Side-chain replacements in a nanobody modelled against a methyltransferase DNA-binding domain

The target was a methylated-DNA-[protein]-cysteine S-methyltransferase DNA binding domain-containing protein from Planctomycetota.

Target sequence: MASTRAAEVAEVLWELKRAGKVATYTAIARRAGFSAGANGRAMKACLKTIRRDWPHLQWWRAISDDKTVKAGGEQEGHLKEIGIEPSGDPQDGRASLIVEDEAVMNWEAAEETEAAELG

Starting nanobody, numbered sequentially along the chain: QVQLVESGGGSVQAGGSLRLSCAASGSVPFIKVFGWFRQAPGKEREGVAALIPSSGTTYYANSVKGRFTVSLDNAKNTVYLQMNSLKPEDTALYYCAARFLNTRGYLNPDRYMYWGQGTQVTVSA

Predicted starting complex, target first:
């Protein structure tokens, strides 16, 4: 799994960092050209590799499709620092996130602008 | 993860030619697009040329079409920029760049994660 997928996800995370945005597992996988898998299994494998091999990238910008995080965990802390707060009490050790639309990455708008450039 | 080293820059009179080289090392098999960029004093960094290794597809800025050619030597993991009919306006620091996604924005410097240090090209009138 430390393959082309992990490197492509790493670059998507780099795009997210530059934009100051987050994205769901499904959106990141689609950007990188693959499926996140059942319960995000493929994406979770990529993120494990990225935390080990690209520690300078912000793996925590990839959020699960249900928009939850481990309550009190490392990812929750990072998301709070950029203004993404948990809502309500944790359930089964997981906190739900308040994710505003403007916090979510939109690649299509940026690429449309670039398409207007003539070579 | 990827290191890019440019070489071949220098000074030349208008109408002359130079060939820049960019040697890639590290995670080279993951590179989906190579790009050449340049930055003149007081100007924004701009795209010059790009190449997609898997297809050989190339892109050029209008200002260099017909004069510059980008190519790749897969055996050496080296991308080249052949610059012919050089003009004083081509004077700039030239950068090699690489990215792992093959999406649009091939001449947009903001789409490239990896960069070389640059090599100076000076074209005198």
């Amino acid at each position: 799994m430390a393959s082309t997928r992990a490197a492509e996800v790493a670059e998507v995370l780099w795009e997210l960092k530059r934009a100051g945005k987050v994205a769901t597992y499904t959106a990141i996988a689609r950007r990188a050209g693959f499926s996140a898998g059942a319960n995000g299994r493929a994406m979770k494998a990529c993120l494990k590799t990225i935390r080990r091999d690209w520690p300078h990238l912000q793996w925590w910008r990839a959020i699960s499709d249900d928009k939850t995080v481990k309550a009190g965990g490392e990812q929750e802390g990072h998301l709070k620092e950029i203004g993404i707060e948990p809502s309500g009490d944790p359930q089964d050790g997981r906190a739900s996130l308040i994710v505003e639309d403007e916090a979510v990455m939109n690649w299509e708008a940026a690429e449309e602008t670039e398409a207007a450039e003539l070579g | 993860q990827v290191q890019l080293v440019e070489s071949g820059g220098g000074s030349v009179q208008a109408g002359g030619s130079l060939r820049l080289s960019c040697a890639a090392s590290g995670s080279v098999p993951f590179i989906k697009v190579f790009g050449w960029f340049r930055q003149a004093p007081g100007k924004e960094r701009e795209g010059v040329a790009a190449l997609i290794p898997s297809s050989g597809t190339t892109y050029y800025a209008n200002s260099v079409k017909g004069r510059f050619t980008v190519s790749l030597d897969n055996a050496k993991n080296t991308v080249y920029l052949q610059m012919n009919s050089l003009k004083p306006e081509d004077t700039a620091l030239y950068y090699c760049a690489a990215r792992f996604l093959n999406t649009r924005g091939y001449l947009n410097p903001d789409r490239y994660m990896y960069w070389g240090q640059g090599t100076q090209v000076t074209v005198s009138a």

All structures and outcomes below came from computational prediction, not from measurements of affinity.

(1) Replacing glycine 105 with proline in CDR3 left predicted binding about the same. Glycine had only grazed target Glu114, whereas proline rested against target Ala110, Glu111 and Glu114. Binder Gln1 meanwhile lost its packing on target Trp54. The starting design remained the template, the best design so far.

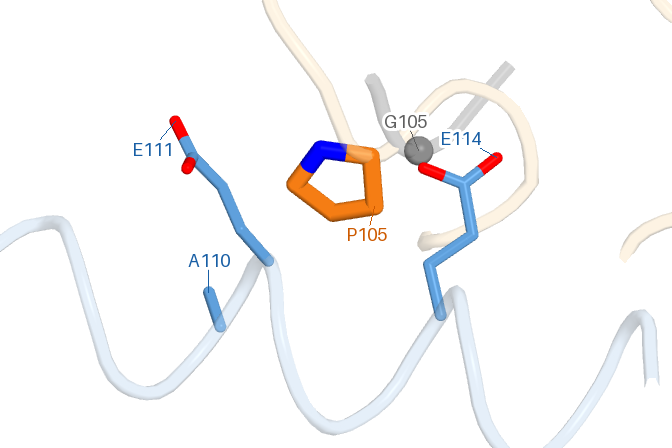
Glycine 105 to proline near target Ala110, Glu111 and Glu114, with the old side chain gray, the new one orange and target residues blue. Dashes in these pictures mark polar contacts in a single prediction; the text goes by what most predictions agree on, which may be fewer bonds.

(2) Changing arginine 99 to valine and leucine 101 to glutamine, both in CDR3, gave a poorer predicted binder with no reliable pose. Arg99 had lain near the like-charged target Arg31. Leu101 had nestled against helical target residues Glu8, Glu11, Val12 and Ala32, its backbone hydrogen-bonded to Glu11. A polar amide may have suited that partly nonpolar site badly, but either replacement could have been responsible. Neither was kept.

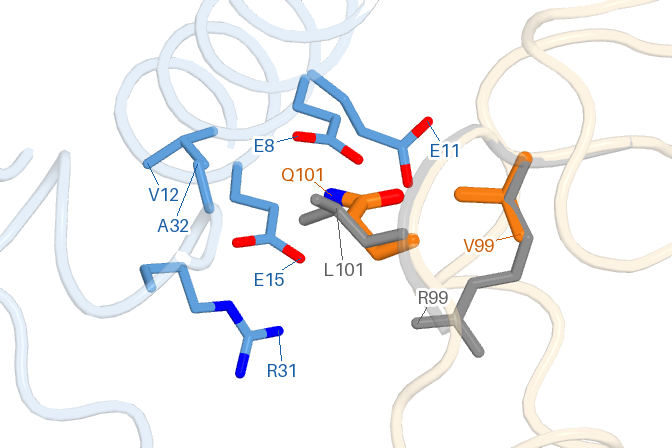
Arginine 99 to valine and leucine 101 to glutamine, overlaid on the template pose near target Glu8, Glu11, Val12 and Arg31.

(3) With aspartate 110 changed to arginine in CDR3, the modelled interface improved. The salt bridge to target Arg18 gave way to a hydrogen bond from the binder backbone to that residue, and the longer side chain lay against target Glu114. Binder Asn108 also gained contact with target Leu118. A positive charge near the target's acidic C-terminal stretch may have been worth more than the original ion pair. This variant became the template.

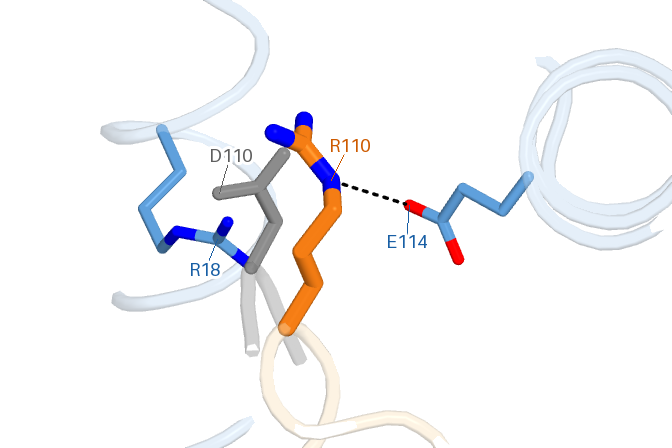
Aspartate 110 to arginine, with target Arg18 and Glu114.

(4) The predicted effect of changing arginine 99 to methionine was negative. The replacement removed a like-charge approach to target Arg31, but methionine made only glancing contact with target Glu11. Arginine's attraction to nearby acidic residues, or its support of CDR3, may have outweighed any repulsion. Arg99 was retained.

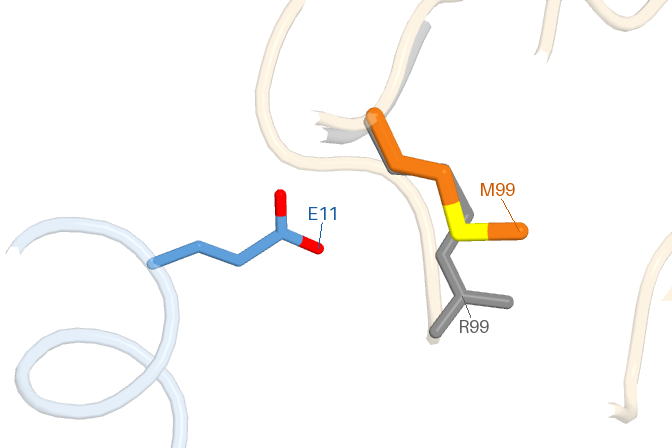
Arginine 99 to methionine, with target Glu11.

(5) The variant combining arginine 111 to asparagine and tyrosine 112 to lysine in CDR3 was predicted to bind far more weakly. It could not be placed with confidence. Binder Arg111, although close to target Arg31, had formed salt bridges with target Glu15, Glu111 and Glu114, which neutral asparagine could not reproduce. Tyr112 had only brushed target Trp14. The two effects were not separable, and the template stood.

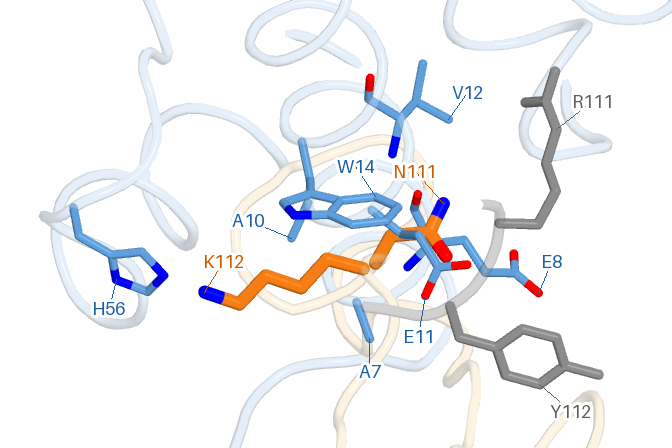
Arginine 111 to asparagine and tyrosine 112 to lysine, overlaid on the template pose near target Glu11, Trp14 and His56.

(6) Serine 27 to histidine in CDR1, together with threonine 103 to arginine in CDR3, yielded a better predicted binder. Neither residue at position 27 made a persistent target contact. Arg103 preserved threonine's packing on target Arg31 and, despite the shared charge, hydrogen-bonded to the backbones of target Arg30 and Arg31. Binder Phe100 lost its packing on target Glu11. Arginine's long reach to backbone acceptors was a plausible source of the gain, though it was not tested alone. Both replacements were carried forward.

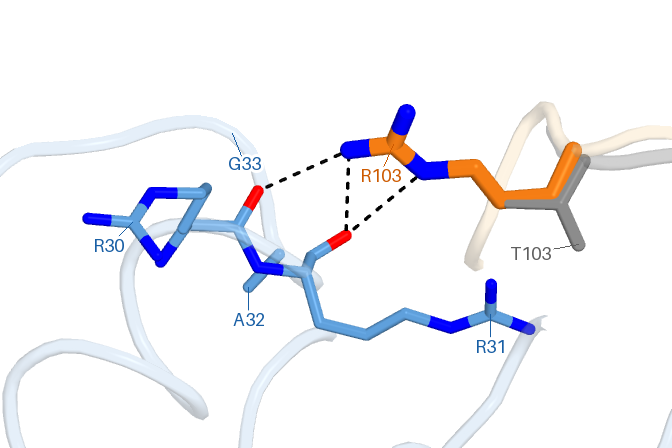
Threonine 103 to arginine, with target Arg30, Arg31, Ala32 and Gly33.

(7) When phenylalanine 30 in CDR1 was changed to alanine and phenylalanine 100 in CDR3 to histidine, the modelled interaction became stronger. Alanine gave up most of the ring's contact with target Ser3, Thr4 and Ala7. His100 kept the backbone hydrogen bond to target Glu11 and extended the packing from Ala7 to Glu8 and Glu11, acidic neighbors that may have preferred a polar ring. Target Trp54, in a loop, gained packing from binder His27 and a hydrogen bond from binder Tyr114. Binder Arg99 was no longer close to target Arg31, and binder Arg103 lost its bond to target Arg30. The pair entered the template, with individual contributions unresolved.

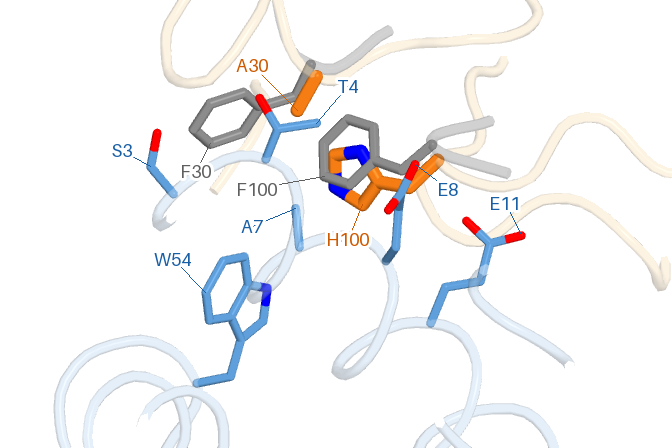
Phenylalanine 30 to alanine and phenylalanine 100 to histidine, with target Thr4, Ala7, Glu8, Glu11 and Trp54.

(8) For arginine 111 to lysine, the predicted effect was neutral. Lysine lost the salt bridge to target Glu15 but kept the one to target Glu114 and remained near target Arg31. Either cation apparently served here. The template was unchanged.

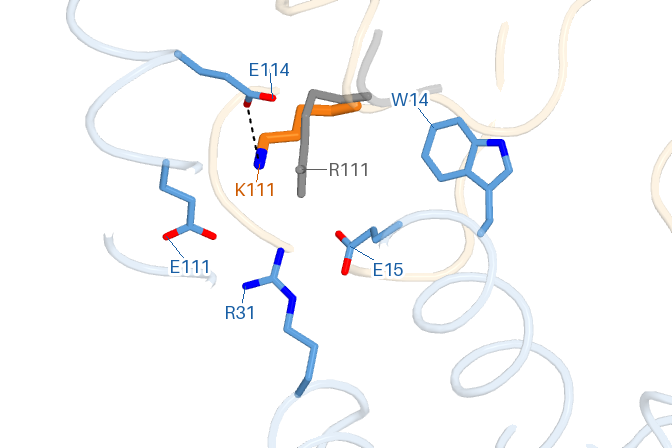
Arginine 111 to lysine, with target Glu15, Arg31, Glu111 and Glu114.

(9) Pairing phenylalanine 34 to valine in CDR1 with arginine 111 to lysine left the modelled interface about as good as the template's. Position 34 had no lasting target contact with either side chain, and Lys111 again paired with target Glu114 but not Glu15. Neither replacement was adopted.

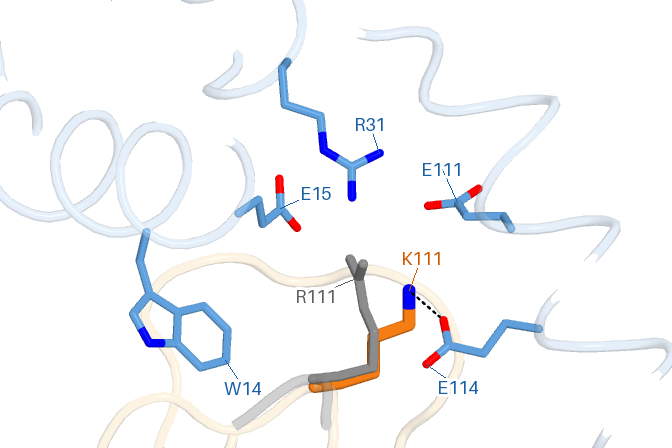
Arginine 111 to lysine in the double variant, with target Glu15, Arg31 and Glu114.

(10) Arginine 99 to asparagine, combined with leucine 101 to isoleucine, produced a much poorer predicted binder that lacked a dependable pose. In this template Arg99 formed a salt bridge with target Glu11, which asparagine could not supply. Leu101 lay against target Glu8, Glu11 and Val12, with a backbone bond to Glu11. Isoleucine preserved the hydrophobicity, but its branching next to the backbone may have altered the fit. The variant was discarded.

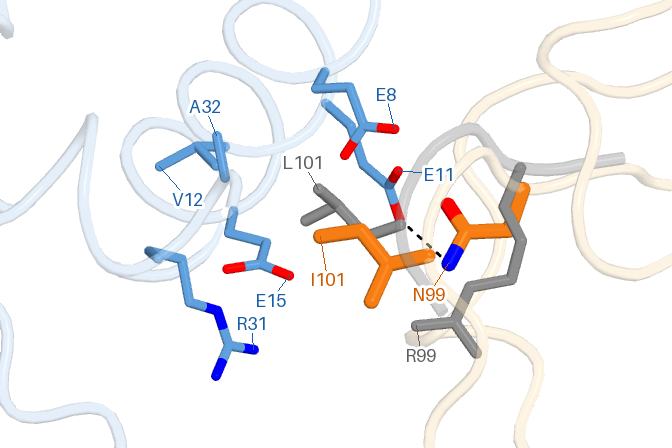
Arginine 99 to asparagine and leucine 101 to isoleucine, with target Glu8, Glu11, Val12 and Arg31.

(11) A variant carrying proline 29 to alanine in CDR1, serine 54 to glutamate in CDR2, and asparagine 108 to lysine and arginine 111 to lysine in CDR3 was predicted to bind more tightly. Ala29 made a faint new contact with target Thr4, while position 54 still had no regular partner. Lys108 forfeited asparagine's hydrogen bond to target Glu114, Lys111 bridged to Glu114 but no longer to Glu15, and binder Leu101 lost contact with target Val12. These contacts did not explain the gain. All four replacements were carried forward.

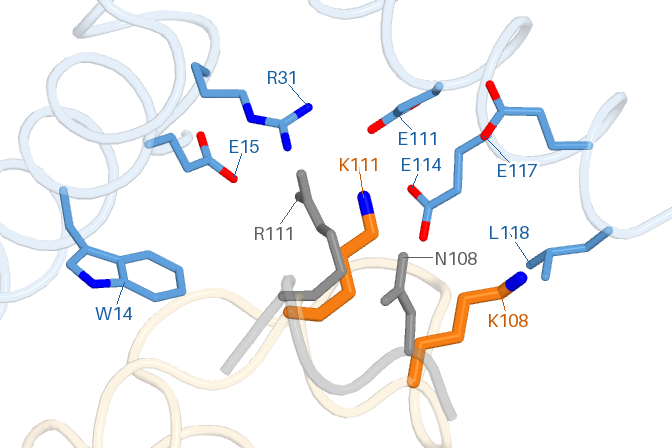
Asparagine 108 to lysine and arginine 111 to lysine, with target Glu15, Glu111, Glu114, Glu117 and Leu118.

(12) After leucine 101 was changed to asparagine and arginine 110 to tryptophan, the modelled interface deteriorated sharply. No trustworthy pose emerged. Leu101 had packed against target Glu8 and Glu11, with a backbone bond to the latter, and the backbone of Arg110 had bonded to the like-charged target Arg18. Lost nonpolar surface at 101, a bulky neutral ring at 110, or both may have been the cause. The template was retained.

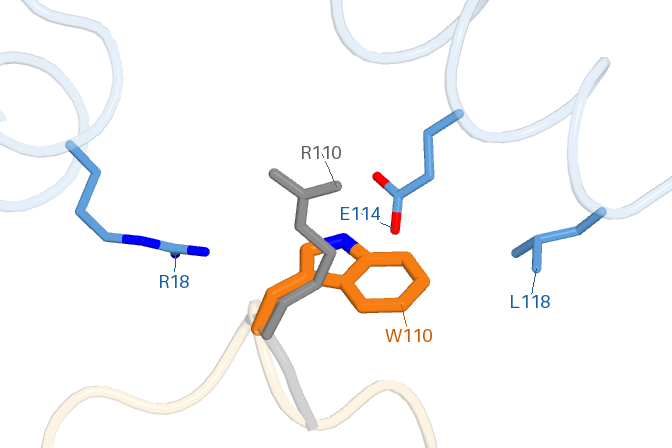
Arginine 110 to tryptophan, overlaid on the template pose near target Arg18, Glu114 and Leu118.

(13) Proline 53 to threonine in CDR2, with asparagine 102 to leucine in CDR3, made little difference to predicted binding. Neither position engaged the target consistently before or after. Binder His27 gained a hydrogen bond to target Asp53, while binder Arg99 lost its salt bridge to target Glu11, suggesting that this bridge was not arginine's only contribution. The replacements were not kept.

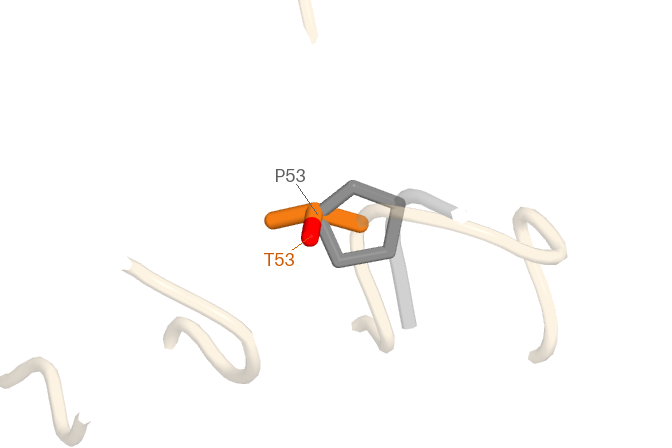
Proline 53 to threonine, with no target residue close enough to be drawn.

(14) Changing arginine 99 to tyrosine and arginine 110 to glutamine had a strongly negative predicted effect. The pose became uncertain, so new contacts could not be assigned. Arg99 had paired with target Glu11, and Arg110 had made a backbone bond to target Arg18. Removing two positive charges may have reduced attraction to this glutamate-rich surface. The template stood.

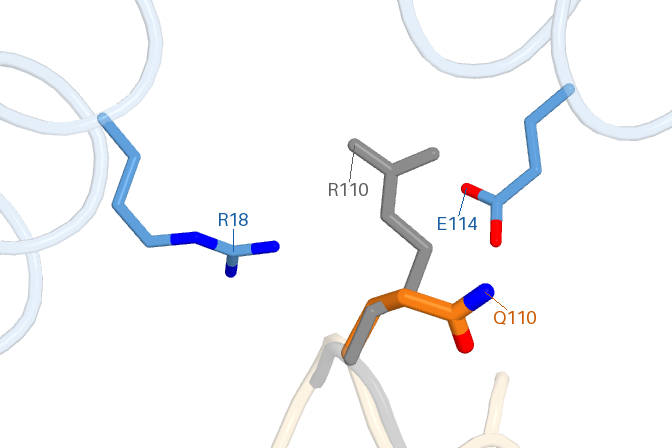
Arginine 110 to glutamine, overlaid on the template pose near target Arg18 and Glu114.

(15) With alanine 30 to tyrosine, histidine 100 to phenylalanine, arginine 110 to aspartate and lysine 111 to arginine, the modelled interaction became much weaker. Tyr30 touched target Ala7 as well as Thr4, and Phe100 matched histidine's contacts. Asp110, however, lost the backbone bond to target Arg18 and only skimmed Trp14 and Arg18, while Arg111 lacked the bridge to target Glu114. Binder Arg99 approached target Arg31 again. Binder Leu101 and Arg104 gained packing on target Val12 and Glu111, respectively, whereas binder His27 and Met113 lost it on target Trp54 and Ala10. The charge reversal at 110 was a likely contributor, given variant 3, but was not isolated here. The variant was set aside.

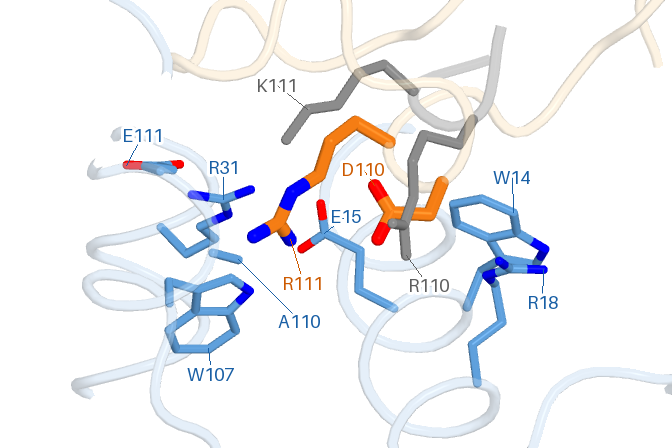
Arginine 110 to aspartate and lysine 111 to arginine, with target Trp14, Glu15, Arg18, Arg31 and Glu111.

(16) Tyrosine 112 to arginine gave a far poorer predicted binder, for which no pose could be trusted. Tyrosine's marginal contact with target Trp14 did not account for so large a loss. The ring may instead have supported the shape of CDR3, a role that would also fit variant 5. Tyr112 was retained.

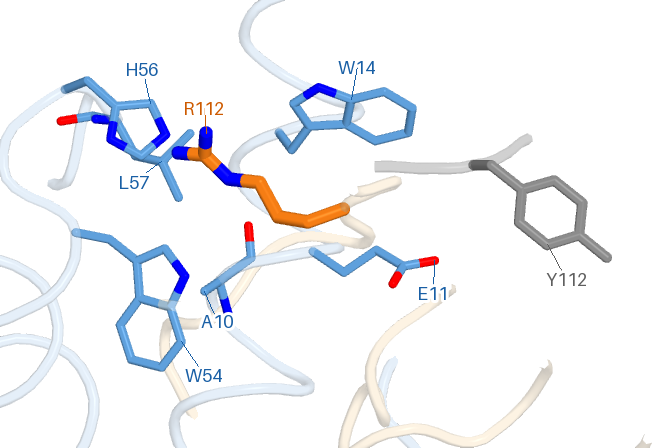
Tyrosine 112 to arginine, overlaid on the template pose near target Ala10, Glu11, Trp14, Trp54 and His56.

Variant 11 was the best design overall, with a confidently modelled interface and much stronger predicted binding than the starting nanobody.

Final sequence: QVQLVESGGGSVQAGGSLRLSCAASGHVAAIKVFGWFRQAPGKEREGVAALIPESGTTYYANSVKGRFTVSLDNAKNTVYLQMNSLKPEDTALYYCAARHLNRRGYLKPRKYMYWGQGTQVTVSA

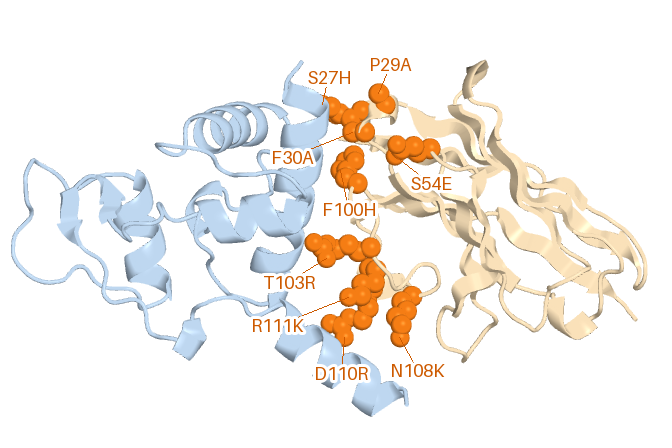
The final complex, with the target pale blue, the binder pale orange and side chains differing from the start shown as orange spheres.

The predictions favored a positively charged CDR3 laid across the target's N-terminal helix. Target Glu11 was the hub, forming a salt bridge with binder Arg99, accepting backbone bonds from His100 and Leu101, and packing against Met113, which also covered target Ala10 and Trp14. Binder Lys32, Arg104 and Lys111 paired with target Glu8, Glu111 and Glu114, respectively. Arginine was preferred to aspartate at binder position 110, and either arginine or lysine served at 111. Binder Arg103 reached the backbone of target Arg31, and binder Gln1, His27 and Tyr114 met target Trp54. Alanine at 30, histidine at 100 and arginine at 103 were favored only as parts of combined replacements.

The predictions argued against neutral side chains at binder position 99 and against exchanging Tyr112 for a cation. Every variant that replaced Leu101 or Arg110, or removed the charge at 111, was also a poorer predicted binder, although always alongside other replacements. Proximity to a target arginine was not, by itself, a reason to remove a positive charge from the binder.